# Changing a minibinder against an Actinomadura protein

The target is a nuclear transport factor 2 family protein from Actinomadura.

Target sequence: MTRASLVAQRHLALFNECVSNGDFSALLAEFAPDAVVKFENVPGAGTLEFRGLQAIIAAYERQPPDDQIDVTTEAFEDGESIVVPFAWRADGSKGVMRLTYADGRLAQMVVTFG

Starting binder: MTIEELKEKLIKELKEFYGLKTTKIEFKGNTAISYEDNGVRYLPAKLFMTKEERKIAKEYLKKQQ

Structure prediction before any mutation:
Amino acid sequence: MTRASLVAQRHLALFNECVSNGDFSALLAEFAPDAVVKFENVPGAGTLEFRGLQAIIAAYERQPPDDQIDVTTEAFEDGESIVVPFAWRADGSKGVMRLTYADGRLAQMVVTFG
Amino acid sequence: MTIEELKEKLIKELKEFYGLKTTKIEFKGNTAISYEDNGVRYLPAKLFMTKEERKIAKEYLKKQQ
Repeated sequence: MTRASLVAQRHLALFNECVSNGDFSALLAEFAPDAVVKFENVPGAGTLEFRGLQAIIAAYERQPPDDQIDVTTEAFEDGESIVVPFAWRADGSKGVMRLTYADGRLAQMVVTFG
Repeated sequence: MTIEELKEKLIKELKEFYGLKTTKIEFKGNTAISYEDNGVRYLPAKLFMTKEERKIAKEYLKKQQ
């Protein structure tokens, strides 16, 4: 199993567990204090960006994810990032997640819809 | 909460938290329709509303049928 696949499986397992529990504390603990979360190609809205841990916490509190995800094709490294093609379990809609780690923490997460 | 309270909450959130220019909200199916000065946005309810808010909107839409 590649490093990218291990990272992707760990992240998706953590995300899916948080959805199951309704508690995102464990996922939020992964982010660096100055992390950035972006959602790209969001239907109706385009790009949404949340800079810093407080904005990220507020985003998850305001709209907690309520669906789980699966990897659709093998994750791979792209420069400093891990690219994870995925699908939502409820309806099979596709997305791509890009994870960038620094100092053992999640420094950037970009989720592209479609 | 009432449907009017939900619309008011969503208008504030879309403007203040998401940076949109929403002036009015209507619901249709699984979509929150955001009216702005320069057009209309079709916002998937799953992405912009909690489960509880979606339930409130769904019950409202059933009453209108």

All structures and shifts in binding described here are computed, not measured.

## The binder's helices and a loop position

Problem: What does F17N/K51E, a change in each helix, do to the starting binder?

Solution: The variant is less likely to bind, by the model. Neither design has a reliable placement on the target, so contacts cannot explain why. The starting binder remains the template, the best design so far.

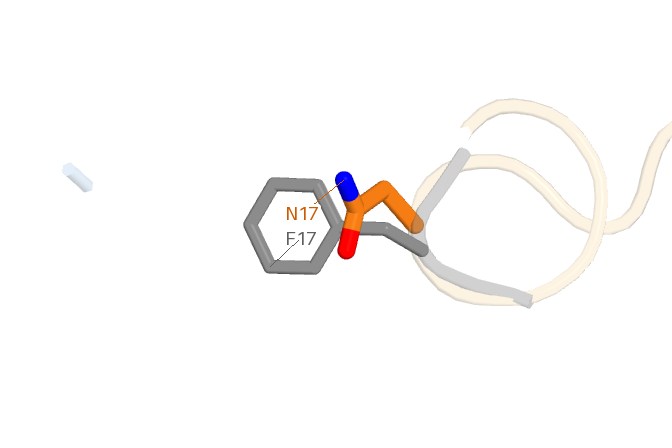
F17N, with the old binder overlaid on the new pose, the old side chain gray, the new one orange, and no target residue (otherwise blue) close enough to draw. Each close-up shows one of several predicted models, with close polar atoms joined by dashes; a bond that most other predictions lack is treated as absent in the text.

Problem: How does E13D/D37E, in the first helix and a loop, compare?

Solution: Binding becomes more likely, by the model, and this variant is the new template. It adopts a definite pose, with binder Asp13 resting against target Arg62 in a salt bridge, while Glu37 makes no lasting contact. The shorter acid may suit that arginine, but neither change is tested alone.

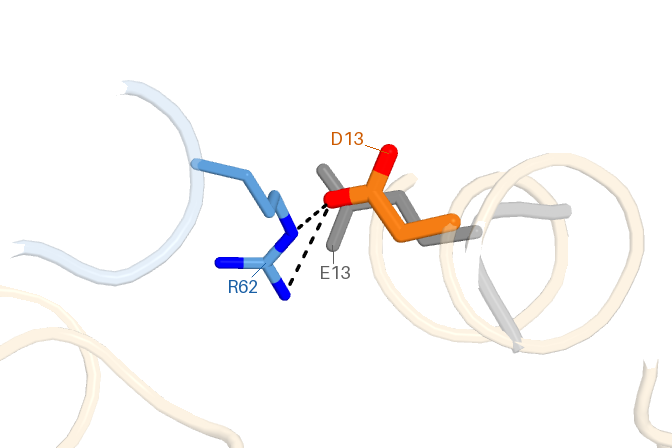
E13D beside target Arg62.

## The third strand and the loop after it

Problem: What happens with L47M in the loop?

Solution: The model finds binding less likely. Binder Leu47 lies against target Pro43 and Phe113, whereas with methionine the pose is uncertain. A branched side chain may fit this nonpolar patch better than a long, flexible one.

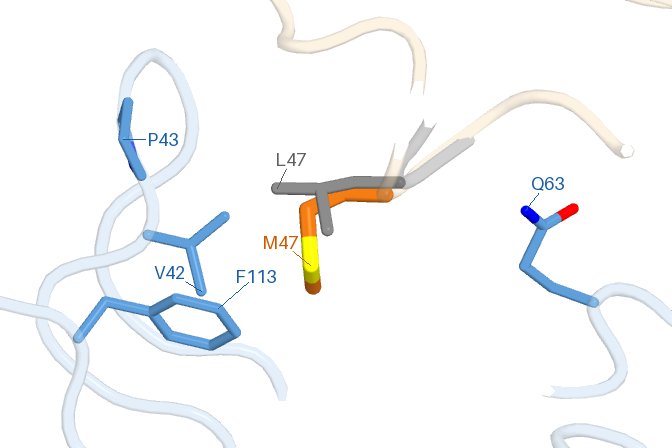
L47M with target Val42, Pro43, Gln63 and Phe113.

Problem: What about F48L, next door?

Solution: This variant is far less likely to bind, by the model. Binder Phe48 nestles against target Val42, Ala45 and Leu48. Leucine, though also hydrophobic, gives no dependable pose, suggesting that the ring's size or shape matters.

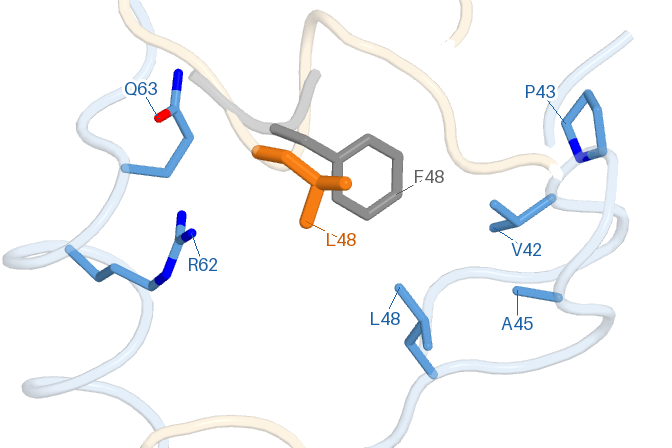
F48L among target Val42, Ala45, Leu48 and their neighbours.

Problem: How does P44S in the third strand fare?

Solution: Predicted binding is less likely. Binder Pro44 sits against target Pro43, and serine leaves the placement unclear. It probably lacks both the nonpolar surface and the backbone restraint of proline.

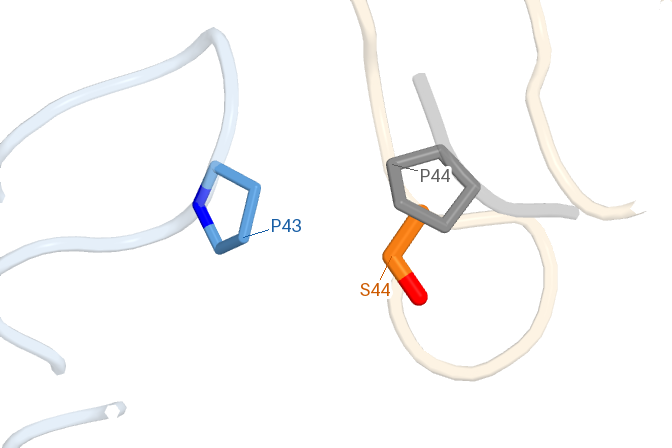
P44S beside target Pro43.

Problem: What does R41F do in the same strand?

Solution: The variant is about as likely to bind, by the model, and the template stays. Binder Arg41 hydrogen-bonds to the backbone of target Gly44, which phenylalanine only grazes. Binder Leu20 meanwhile gains contact with target Ala45, perhaps offsetting the loss.

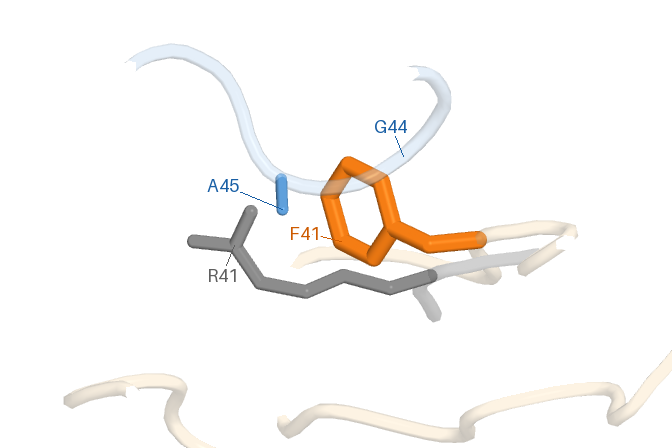
R41F near target Gly44 and Ala45.

Problem: What follows from F48G, which removes the loop residue's side chain?

Solution: The model makes binding far less likely. Glycine has nothing to set against target Val42, Ala45 and Leu48, and no clear pose emerges. As with leucine, the missing ring is a plausible cause.

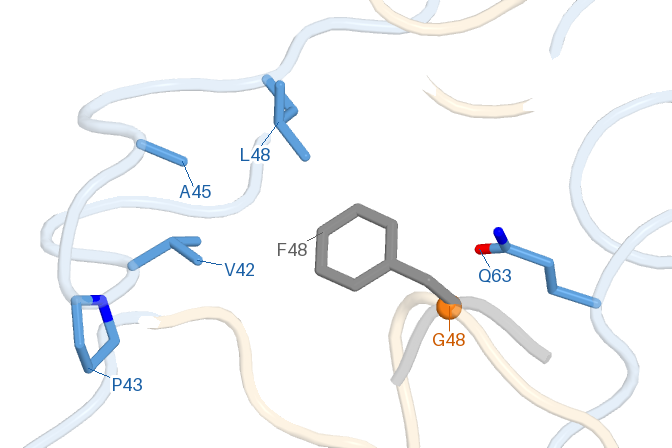
F48G with target Val42, Ala45, Leu48 and nearby residues.

Problem: How does Y42L/K46A, spanning strand and loop, perform?

Solution: It is much less likely to bind, by the model, and its placement is unreliable. In the template, Tyr42 merely brushes target Pro43 and Gly44, while Lys46 forms a salt bridge with target Asp67 and a backbone hydrogen bond to Gln63. Losing the positive charge may hurt, though either change could be responsible.

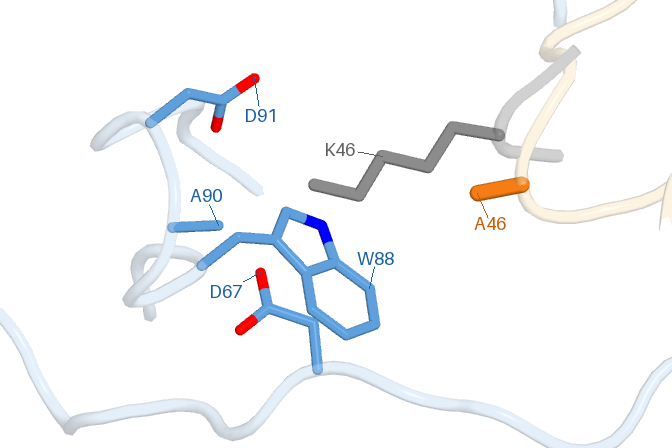
K46A near target Asp67, Trp88, Ala90 and Asp91.

Problem: What does K46R do on its own?

Solution: The variant is more likely to bind, by the model, and becomes the template. Binder Arg46 keeps the backbone bond to target Gln63 but pairs with Asp91 instead of Asp67. Arginine's broad charged tip may suit this acidic area. The gain comes even though binder Phe17 loses contact with target Phe50 and Ala59, and binder Phe48 with target Leu48.

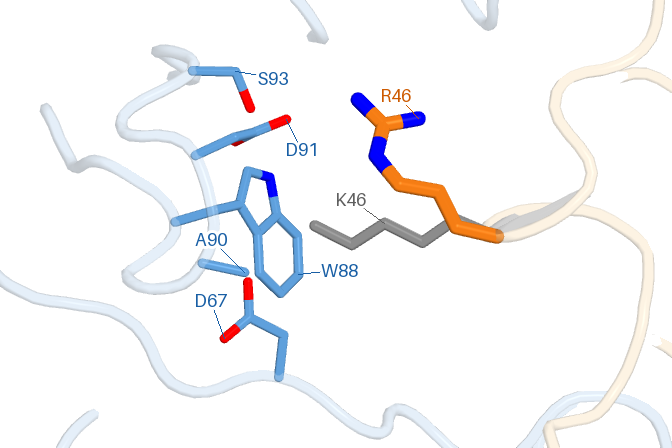
K46R with target Asp67, Asp91 and surrounding residues.

## The helices and the strand

Problem: What is the effect of D13W/E53Y, which puts an aromatic residue in each helix?

Solution: Binding is far less likely, by the model. Binder Asp13 and Glu53 both form salt bridges with target Arg62, and the variant has no settled pose. Lost charge pairing or added bulk could explain this, and the two changes cannot be separated.

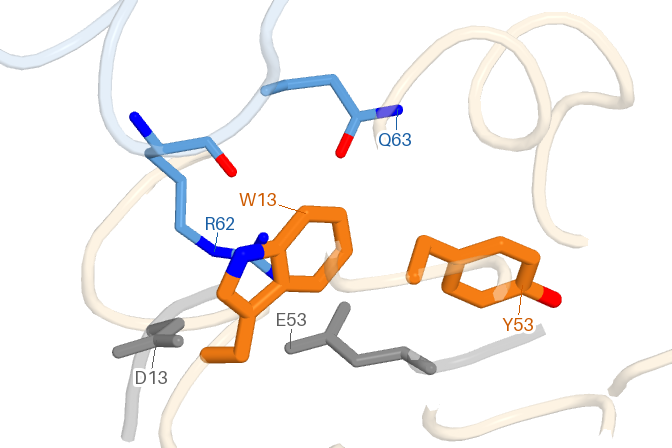
D13W/E53Y overlaid on the template's pose, near target Arg62 and Gln63.

Problem: How does P44S/K51A, in the strand and second helix, turn out?

Solution: The model rates it much less likely to bind. The template's Pro44 contacts target Pro43 and its Lys51 lies against target Asp66, but the variant cannot be placed reliably. P44S alone was unfavorable in the previous template, so the share due to K51A is unclear.

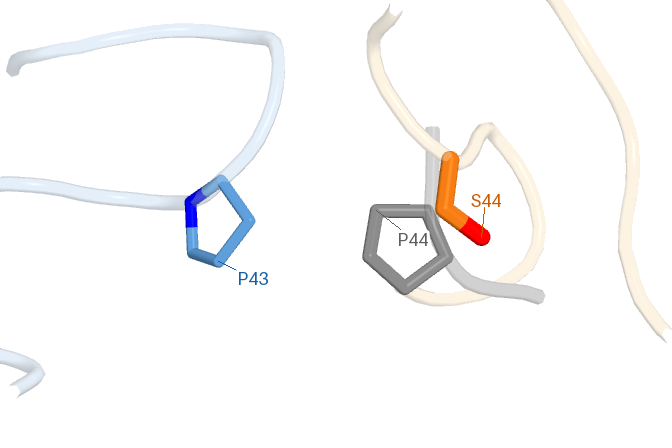
P44S overlaid on the template's pose, beside target Pro43.

Problem: What does the charge reversal K63E do in the second helix?

Solution: Predicted binding becomes far less likely, and the pose uncertain. Binder Lys63 has no persistent contact with the target, so the contacts do not explain this.

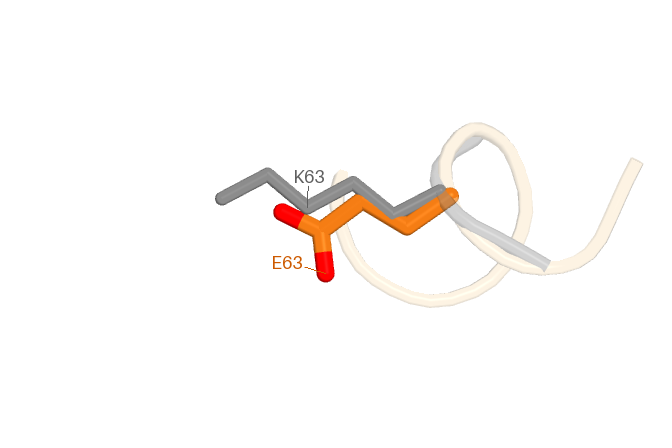
K63E overlaid on the template's pose, with no target residue close enough to draw.

Problem: What about F17Y in the first helix?

Solution: This variant is far less likely to bind, by the model. Binder Phe17 rests on target Ala58 and Arg62, while tyrosine yields no trustworthy pose. The added hydroxyl may lack room or a hydrogen-bonding partner.

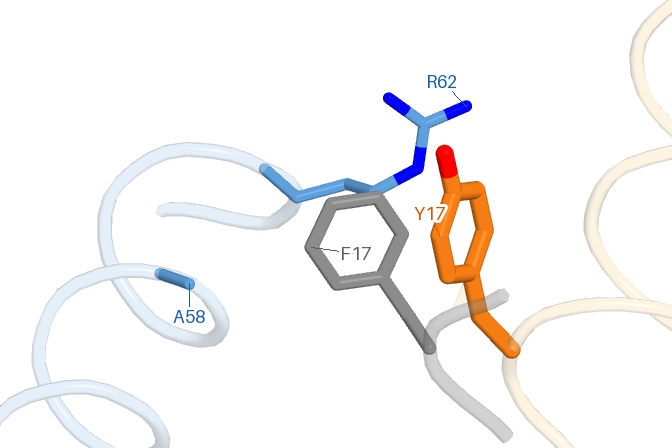
F17Y beside target Ala58 and Arg62.

Problem: How does R41I/P44W in the third strand compare?

Solution: The model judges binding much less likely. With no firm pose, neither the bond from binder Arg41 to target Gly44 nor the contact of binder Pro44 with target Pro43 has a clear replacement. Since R41F was tolerated and P44S was not, losing proline is the likelier cause, though this is not isolated.

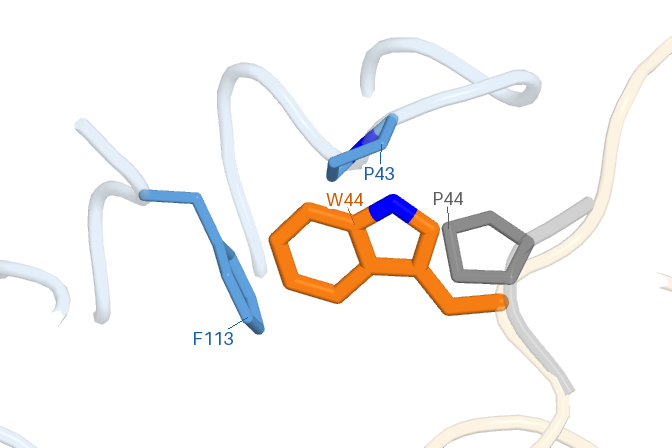
P44W overlaid on the template's pose, near target Pro43 and Phe113.

## The loop and the first helix

Problem: What happens with A45V in the loop?

Solution: The variant is far less likely to bind, by the model. Binder Ala45 lightly touches target Gln63, and valine makes no stable contact, although binder Phe17 regains target Phe50 and Ala59. These shifts hardly explain so large a drop; branching might strain the loop.

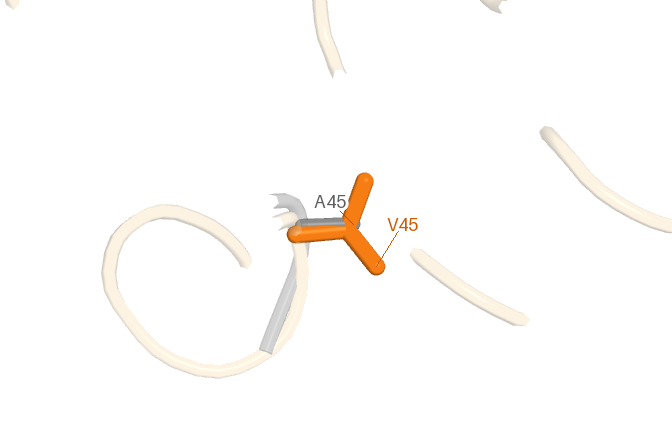
A45V, with no target residue close enough to draw.

Problem: What does L47P do further along the loop?

Solution: By the model, binding is much less likely, and the pose is poorly defined. Proline probably cannot reproduce leucine's fit against target Pro43 and Phe113, as methionine apparently could not, and it may also distort the backbone.

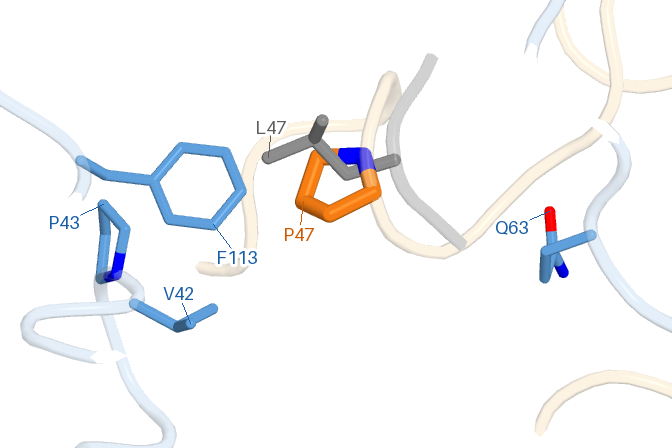
L47P with target Val42, Pro43, Gln63 and Phe113.

Problem: How does R46H fare at the start of this stretch?

Solution: It is far less likely to bind, by the model, and lacks a dependable pose. Binder Arg46 reaches target Asp91 and bonds through the backbone to Gln63. Histidine is shorter and mostly uncharged, so it is probably a poor partner for the aspartates.

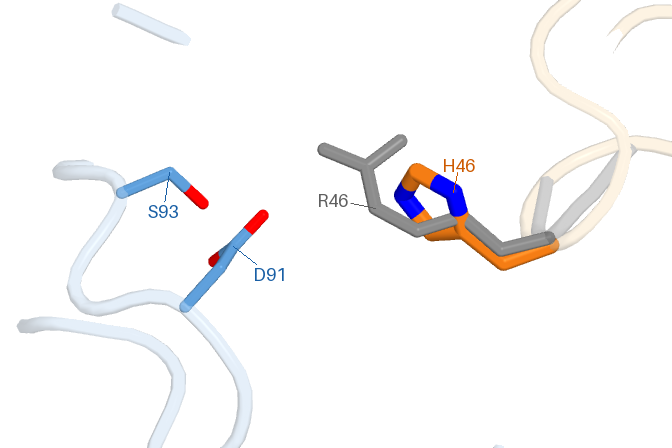
R46H near target Asp91 and Ser93.

Problem: What about M49P, also in the loop?

Solution: The model finds binding far less likely and cannot place the variant with confidence. Binder Met49 makes a backbone hydrogen bond to target Gln63. Proline has no amide hydrogen and restricts the backbone, either of which could break that bond.

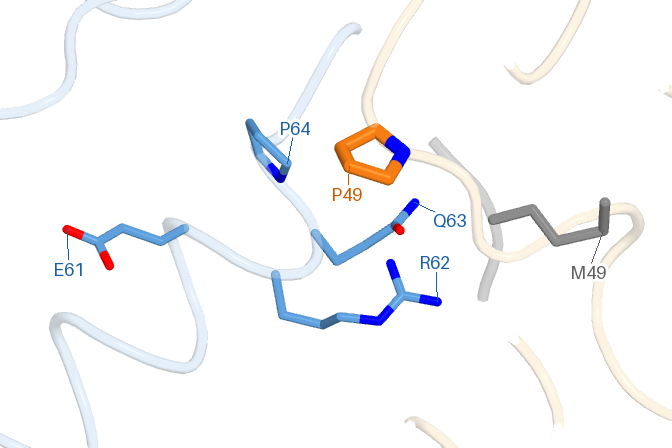
M49P overlaid on the template's pose, near target Glu61, Arg62, Gln63 and Pro64.

Problem: What does L14Y do in the first helix?

Solution: The variant is far more likely to bind, by the model, and becomes the template. Neither leucine nor tyrosine holds a contact with the target. Elsewhere, binder Arg46 gains a salt bridge to target Asp67 and binder Phe48 again meets target Leu48, while binder Thr50 loses a backbone bond to target Gln63. The effect seems indirect, perhaps through packing within the binder.

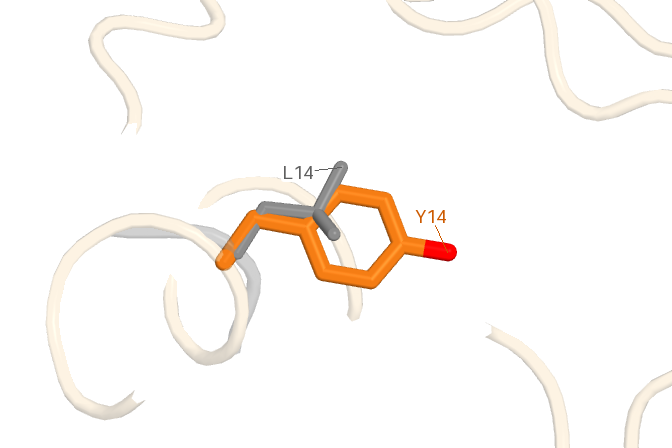
L14Y, with no target residue close enough to draw.

## The whole interface

The best design carries E13D/L14Y/D37E/K46R. It has a confidently modelled interface and is predicted to be far more likely to bind than the starting binder.

Final binder: MTIEELKEKLIKDYKEFYGLKTTKIEFKGNTAISYEENGVRYLPARLFMTKEERKIAKEYLKKQQ

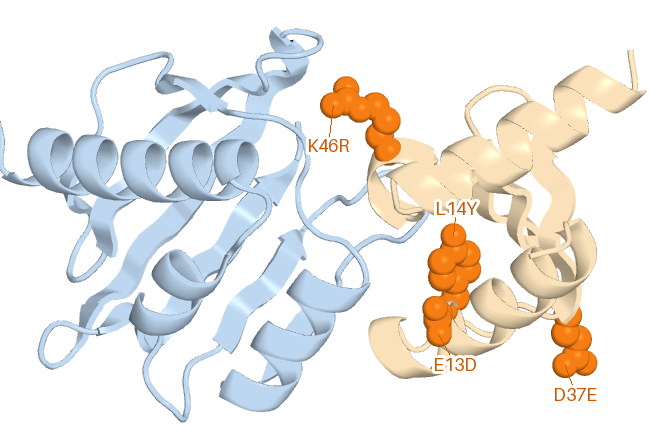
The final complex, with the target pale blue, the binder pale orange and side chains that differ from the start as orange spheres.

The predictions favor a closely fitted nonpolar patch: binder Pro44 against target Pro43, Leu47 against Pro43 and Phe113, and the ring of Phe48 against Val42, Ala45 and Leu48. In the first helix, binder Phe17 covers target Ala58 and Arg62, while Tyr18 meets Leu48, Phe50 and Arg62.

Around this patch, they favor complementary charges. Binder Asp13 and Glu53 pair with target Arg62, despite the like charge of binder Lys9 nearby. A long, positive side chain at binder position 46, preferably arginine, reaches target Asp66 and Asp67, and binder Arg54 also pairs with Asp66. Binder residues 46 and 49 hold target Gln63 through backbone hydrogen bonds. Away from direct contact, tyrosine is favored at binder position 14 and lysine over glutamate at 63.

The predictions argue against shrinking the binder's Phe48, replacing Pro44 or Leu47, adding a hydroxyl to Phe17, or putting valine at 45, histidine at 46 or proline at 49.